Nanobody variants against a Cytophagales CDI immunity protein

The target is a CDI immunity protein domain-containing protein from Cytophagales, and the sequence here may be just one domain of it.

Target sequence: MRYLNESEILPYIHAGKEIEQYLGSYYHNDFRCVRYVTLGKDKVGYYGLLFELFDDSCEGVESIYDYSSVEPDNLNGIELGSFESFRILLEYIGNIAELDSNKYLISGQLDEEIKERAK

Starting binder, a 123-residue nanobody: DVQLVESGGGLVQPGGSLRLSCAASGFTDSIKYMSWFRQAPGKEREFIGAIHWRVGKTYYADSEKGRFTISRDNSKNTLYLQMNSLRPEDTAVYYCAAEVPSPDSPRESIIYWGQGTLVTVSS

Predicted complex (target, then binder):
Amino acid sequence: MRYLNESEILPYIHAGKEIEQYLGSYYHNDFRCVRYVTLGKDKVGYYGLLFELFDDSCEGVESIYDYSSVEPDNLNGIELGSFESFRILLEYIGNIAELDSNKYLISGQLDEEIKERAK
Amino acid sequence: DVQLVESGGGLVQPGGSLRLSCAASGFTDSIKYMSWFRQAPGKEREFIGAIHWRVGKTYYADSEKGRFTISRDNSKNTLYLQMNSLRPEDTAVYYCAAEVPSPDSPRESIIYWGQGTLVTVSS
Repeated sequence: MRYLNESEILPYIHAGKEIEQYLGSYYHNDFRCVRYVTLGKDKVGYYGLLFELFDDSCEGVESIYDYSSVEPDNLNGIELGSFESFRILLEYIGNIAELDSNKYLISGQLDEEIKERAK
Repeated sequence: DVQLVESGGGLVQPGGSLRLSCAASGFTDSIKYMSWFRQAPGKEREFIGAIHWRVGKTYYADSEKGRFTISRDNSKNTLYLQMNSLRPEDTAVYYCAAEVPSPDSPRESIIYWGQGTLVTVSS
């Protein structure tokens, strides 16, 4: 698992790849939940998807990507966007969650980060 | 690939009950969500609800108010829709769907659809 350098972020997104950031855990009605955001760019603009998930590790689910959604309307993530620039997207998300510019990952690496945080 | 076959549709009187089944086969280990949709004549396809295939958590559309229950039997790879207190407005073709994350991108999903089963609620 490797965090992207600031100079790598836009080239990655412009190459059609998504980046992700783990946003931490919280409790919803006594159930531990986790959040992450996925960011990218398509023909319409810069977009994000916010995932709010139950921590299903106690149910034997090994990957955050297989965790069940907290909200019924957002099984595939809450759509954030589309925006004209990455900066505007980040400002919008910053109103919802605390972002760390040094903790973006290529999509698919969140399980490794969560494992490191549990140490 | 995943194949889905719905069954259990038919004619039922208002106030009656009906249970739909959707048998899944193929690469079913990759399924994240199984869902029910319906499409009445002249209308767009409407989401009814979903179940997380591994964990079993159920999700219902906001417009659904507890007359329908989604369940599964993992030993048979079968999704169920129990419909109670049926009304003429429930007349539609009911579809089962399976959401499988793309192997190239976990965010992108492939949706597999069944053929549909007709439910008619009429006096």

The site centres on the target's stretch from Tyr65 to Asn76. It also takes in the strand residues Tyr47, Leu49 and Phe54, and the acidic Glu18, Asp56 and Glu59. Numbering runs sequentially along each chain and follows no antibody scheme.

All structures and binding effects here are predicted by computation, and none is measured. Each variant is made from, and compared with, the best design so far, called the template. Mutated residues always belong to the binder, and their contact partners to the target.

1. Would His52Asn disrupt binding to the target? His52, in CDR2, hydrogen-bonds to the backbone of Asp66 and rests against Ser68. Yes, binding is predicted to weaken, and no reliable complex emerges. Asparagine can also donate a hydrogen bond, but it may lack the reach and packing surface of the ring.

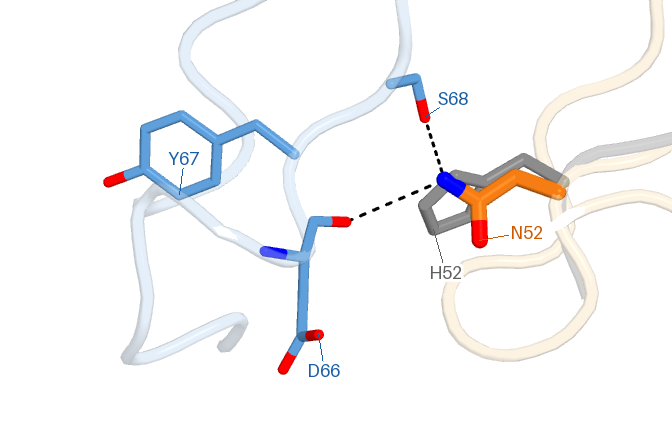
His52Asn near target Asp66, Tyr67 and Ser68, with the old side chain gray, the new one orange and target residues blue. Here and below, any dashes link polar atoms that lie close in one sampled model; the description keeps to bonds found in a majority of the models.

2. Do Tyr33Val, His52Val and Glu99Asn render the binder less effective? Tyr33, in CDR1, hydrogen-bonds to the backbone of Ser69 and lies against Leu75. His52 holds Asp66 and Ser68, while Glu99, in CDR3, grazes Asn76. Yes, it is predicted to be less effective, and its placement is uncertain. Valine side chains cannot make either hydrogen bond, which may explain the loss.

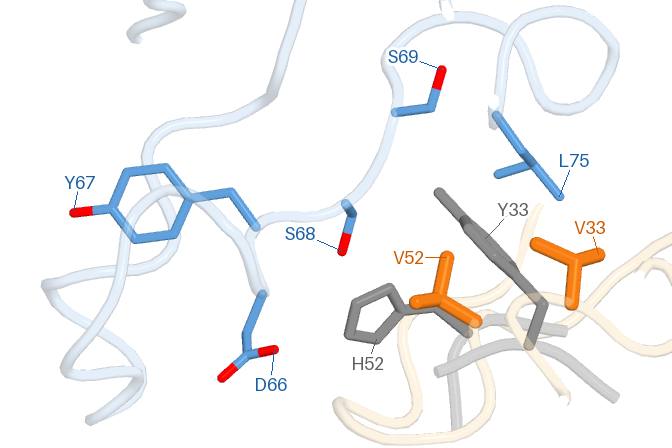
Tyr33Val and His52Val beside target Asp66, Tyr67, Ser68, Ser69 and Leu75.

3. Is the variant with Tyr33Met, Glu99Ser and Pro106Leu worth pursuing? Tyr33 engages Ser69 and Leu75, while Glu99 only brushes Asn76 and Pro106 scarcely reaches Ser107. No, it is expected to bind worse, with no dependable pose. Methionine is hydrophobic but lacks tyrosine's hydroxyl, a plausible cost, though the CDR3 mutations may contribute.

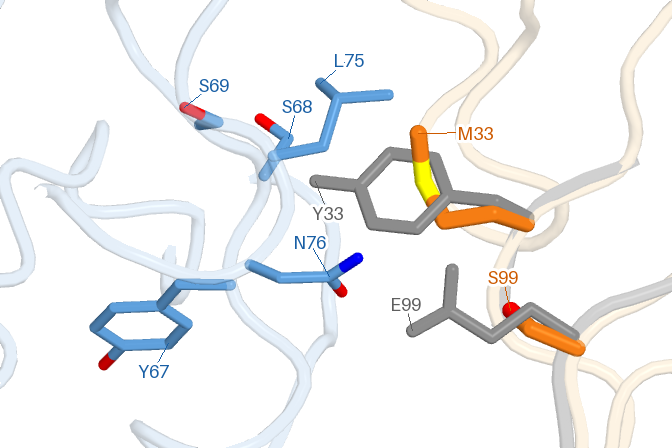
Tyr33Met and Glu99Ser laid onto the template's pose, with target Tyr67, Ser68, Ser69, Leu75 and Asn76.

4. Would Lys57Arg, Glu99Gln and Glu108Asp disrupt binding? Lys57, in CDR2, leans on Phe54, Glu99 grazes Asn76, and Glu108 has no lasting partner. No, they greatly enhance predicted binding, and this variant becomes the template. Arg57 keeps Phe54 and adds a salt bridge to Asp56 and a hydrogen bond to Ser68. Gln99 hydrogen-bonds to Asn76, while Asp108 remains unengaged. Arginine's broad, positive tip probably suits these neighbouring polar partners, but the gain cannot be assigned to one mutation.

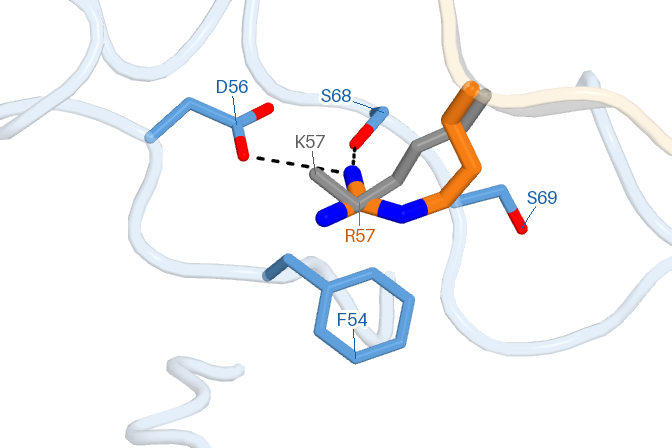
Lys57Arg among target Phe54, Asp56, Ser68 and Ser69.

5. Do Arg54Leu, Tyr59Glu and Asp104Asn make the binder less effective? In this template, Arg54 of CDR2 hydrogen-bonds to the Gly60 backbone and touches Val61. Tyr59 bonds to the Ser69 backbone and packs against Ser69, Pro72 and Leu75, while Asp104 of CDR3 has no steady contact. Yes, it is modelled as far less effective, and cannot be placed reliably. Glutamate likely sacrifices the ring's packing, and losing arginine removes a positive charge near an acidic surface.

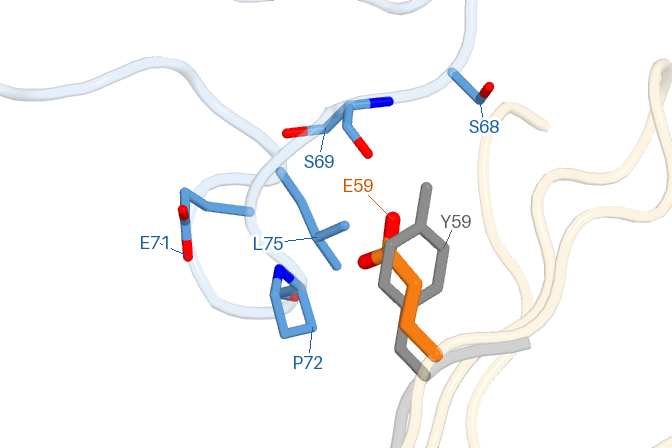
Tyr59Glu with target Ser68, Ser69, Glu71, Pro72 and Leu75.

6. Is the combination of Tyr33Asp, Asp104Leu and Arg107Glu worth pursuing? Tyr33 holds Ser69 and Leu75, and Asp104 is unengaged. Arg107, in CDR3, forms a salt bridge with Asp42 and lies across Tyr47 and Leu49. No, predicted binding is far worse, and the pose is unresolved. Reversing the charge at 107 could turn attraction into repulsion, compounding the loss of the tyrosine ring.

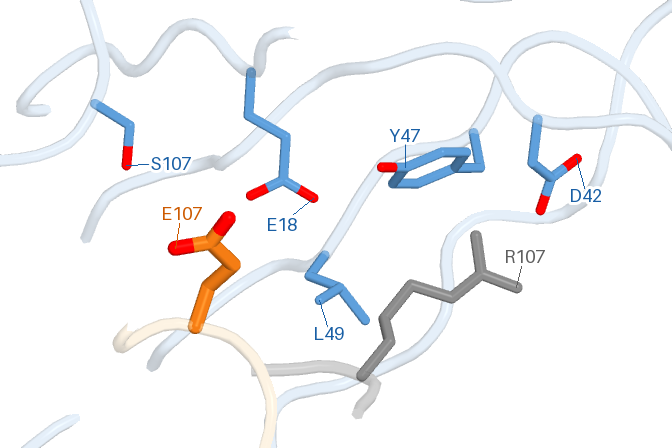
Arg107Glu overlaid on the template's pose, with target Glu18, Asp42, Tyr47, Leu49 and Ser107.

7. Would His52Ala with Asp104Ile disrupt binding? His52 contacts the Asp66 backbone and Ser68, whereas Asp104 has no regular partner. Yes, computed binding declines. Ala52 only skims Ser68, and Ile104 finds no steady contact. The binder's Ser109 gains a hydrogen bond to Asn76, apparently too little to offset losing the histidine's.

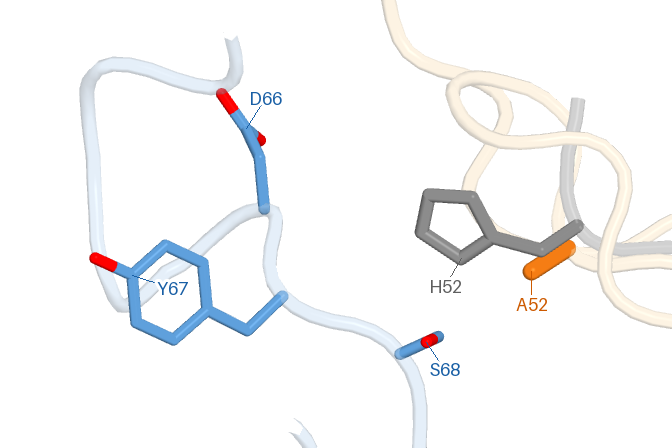
His52Ala next to target Asp66, Tyr67 and Ser68.

8. Do Arg57Thr, Pro106Gln and Ser109Asn render the binder less effective? Arg57 engages Phe54, Asp56 and Ser68, while Pro106 and Ser109 lightly touch Glu18 and Asn76, respectively. Yes, it is predicted to be much less effective, with no trustworthy complex. Threonine is uncharged and probably too short to replace arginine, although the other mutations may also matter.

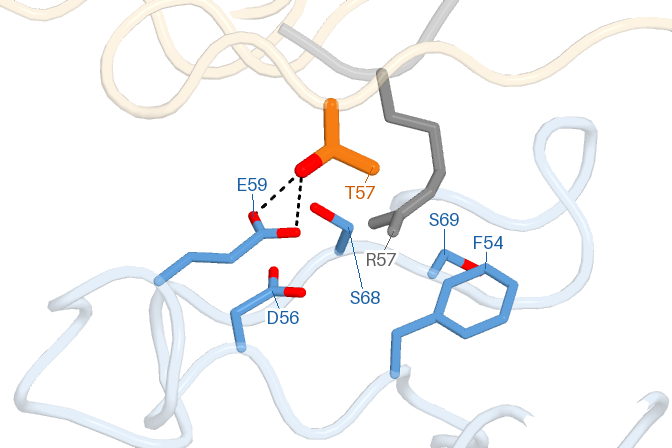
Arg57Thr with target Phe54, Asp56, Glu59, Ser68 and Ser69.

9. Is the variant with Tyr33Phe and Ser105Gly worth pursuing? Tyr33 bonds to the Ser69 backbone and meets Leu75, and Ser105, in CDR3, hydrogen-bonds to Glu18. No, it is expected to bind far worse, and its position is uncertain. Each mutation removes a hydrogen-bonding hydroxyl, and glycine may also loosen the loop, so either could be responsible.

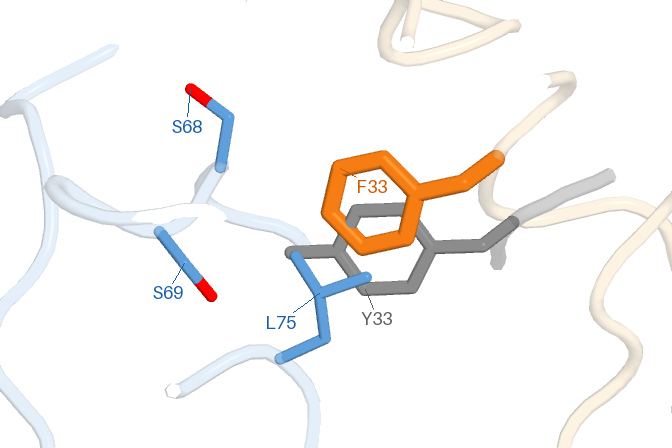
Tyr33Phe beside target Ser68, Ser69 and Leu75.

10. Would His52Asn disrupt binding in the current template? His52 still bonds to the Asp66 backbone and sits against Ser68. Yes, predicted binding falls sharply, again without a reliable pose. The contacts gained in variant 4 do not seem to make this histidine dispensable. The contacts leave unexplained why the alanine-containing variant 7 loses less.

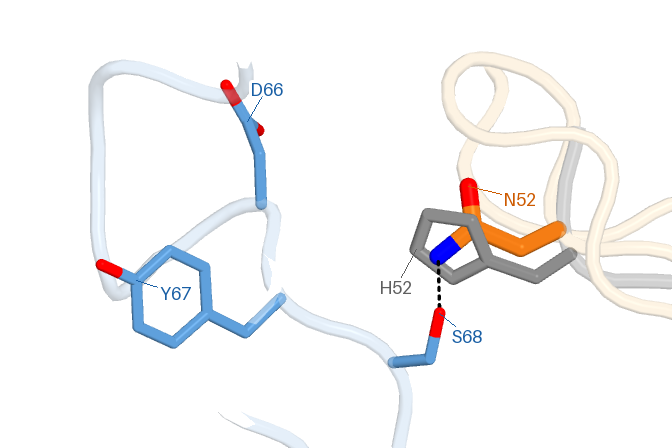
His52Asn with target Asp66, Tyr67 and Ser68.

11. Do Tyr33Leu and Arg57Lys leave the binder less effective? Tyr33 contacts Ser69 and Leu75, and Arg57 contacts Phe54, Asp56 and Ser68. Yes, it is computed to be far less effective, with no settled placement. Leucine cannot supply the hydrogen bond, and lysine in the starting design offers only the Phe54 packing, so both mutations may cost polar contacts.

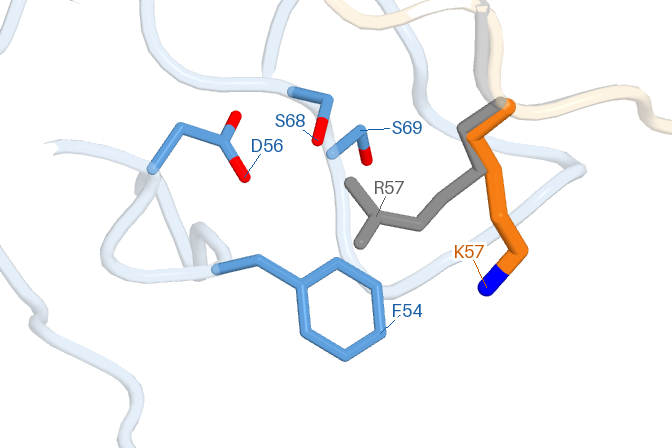
Arg57Lys superimposed on the template's pose, with target Phe54, Asp56, Ser68 and Ser69.

12. Is a variant carrying Tyr33Thr, Arg57Ile and Pro106Glu worth pursuing? Tyr33 and Arg57 hydrogen-bond to the adjacent Ser69 and Ser68, Arg57 also pairs with Asp56, and Pro106 brushes Glu18. No, modelled binding is much worse, and no clear pose results. Likely costs include the missing ring, the lost salt bridge and a new negative charge near Glu18.

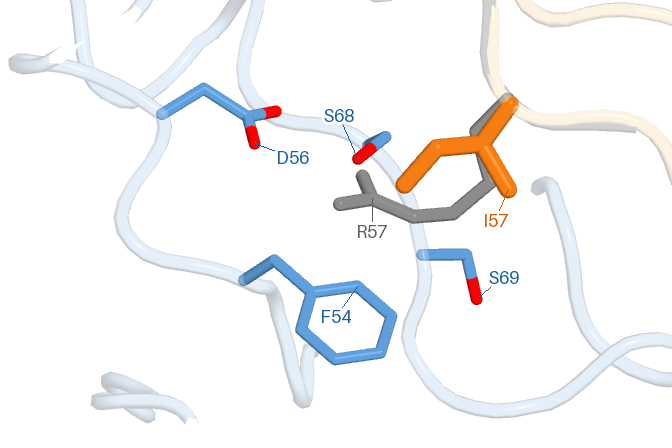
Arg57Ile laid onto the template's pose, near target Phe54, Asp56, Ser68 and Ser69.

13. Would Arg54Lys and Gln99Glu disrupt binding? Arg54 contacts the Gly60 backbone and Val61, and Gln99 hydrogen-bonds to Asn76. No, they enhance predicted binding, and both pass into the template. Lys54 forms a salt bridge with Asp66, while the restored Glu99 keeps the Asn76 bond. The charge pair may explain the gain, though neither mutation is tested alone.

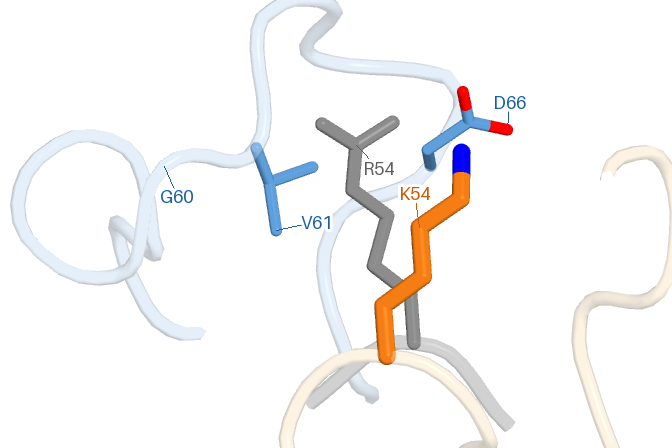
Arg54Lys among target Gly60, Val61 and Asp66.

14. Does Ser109Leu render the binder less effective? In this template, Ser109 of CDR3 makes no lasting contact. No, it is predicted to be more effective, and this variant becomes the template. Leu109 settles against Asn76. Nearby, binder Ser105 gains a hydrogen bond to target Ser107, and binder Arg107 a salt bridge to target Glu18. The larger side chain may fill a gap and help seat the loop.

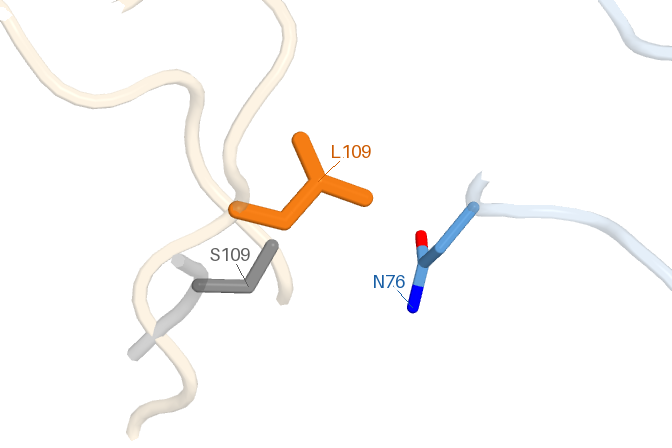
Ser109Leu beside target Asn76.

15. Is the variant with Tyr33Asn, Val55Ile and Pro106Asn worth pursuing? Tyr33 holds Ser69 and Leu75, Val55 of CDR2 rests on Asp56 and Glu59, and Pro106 now fits against Tyr65 and Gly108. No, it is expected to bind far worse, with no dependable complex. The asparagines probably give up ring packing, and isoleucine may crowd its neighbours, but these effects cannot be separated.

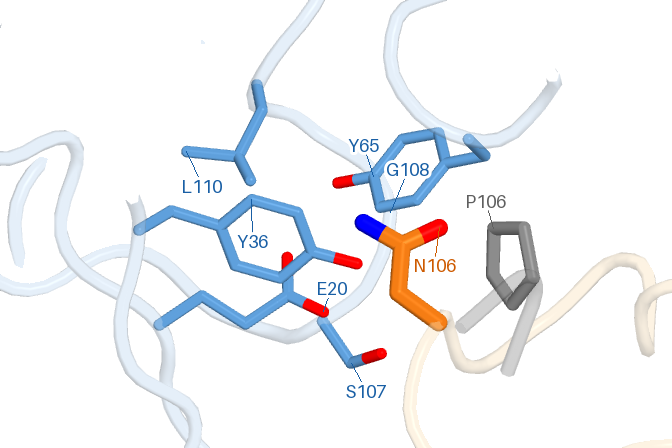
Pro106Asn overlaid on the template's pose, with target Glu20, Tyr36, Tyr65, Ser107, Gly108 and Leu110.

The best design overall is variant 14, predicted to bind far better than the start and modelled with a confident interface. It carries Arg54Lys, Lys57Arg, Glu108Asp and Ser109Leu.

Its sequence: DVQLVESGGGLVQPGGSLRLSCAASGFTDSIKYMSWFRQAPGKEREFIGAIHWKVGRTYYADSEKGRFTISRDNSKNTLYLQMNSLRPEDTAVYYCAAEVPSPDSPRDLIIYWGQGTLVTVSS

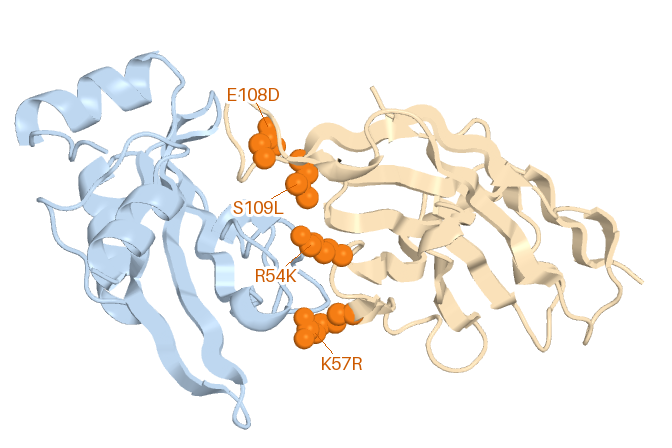
The final complex, with the target pale blue, the binder pale orange and side chains that differ from the start as orange spheres.

What does this target want from a binder? The predictions favor rings that both pack and hydrogen-bond to its backbone: binder Tyr33 and Tyr59 at target Ser69, and binder His52 at target Asp66. The evidence is most direct for His52, since the tyrosines change only alongside other residues. The predictions also favor long, positive side chains that combine packing with a salt bridge, as binder Arg57 does with target Phe54 and Asp56. Binder Arg107 likewise pairs with target Glu18 while lying against Tyr36, Thr38, Leu49, Phe51 and Tyr65.

Around these, the favored binder has Lys32 bonding to the target's Tyr65 backbone, a hydroxyl at 105, and nonpolar packing from Val55, Pro106 and Leu109. Lys54 is retained, though its salt bridge is not among the final design's main contacts. The predictions argue against replacing the three rings, shortening Arg57, or putting acidic residues at binder positions 59, 106 or 107, near the target's own negative charges.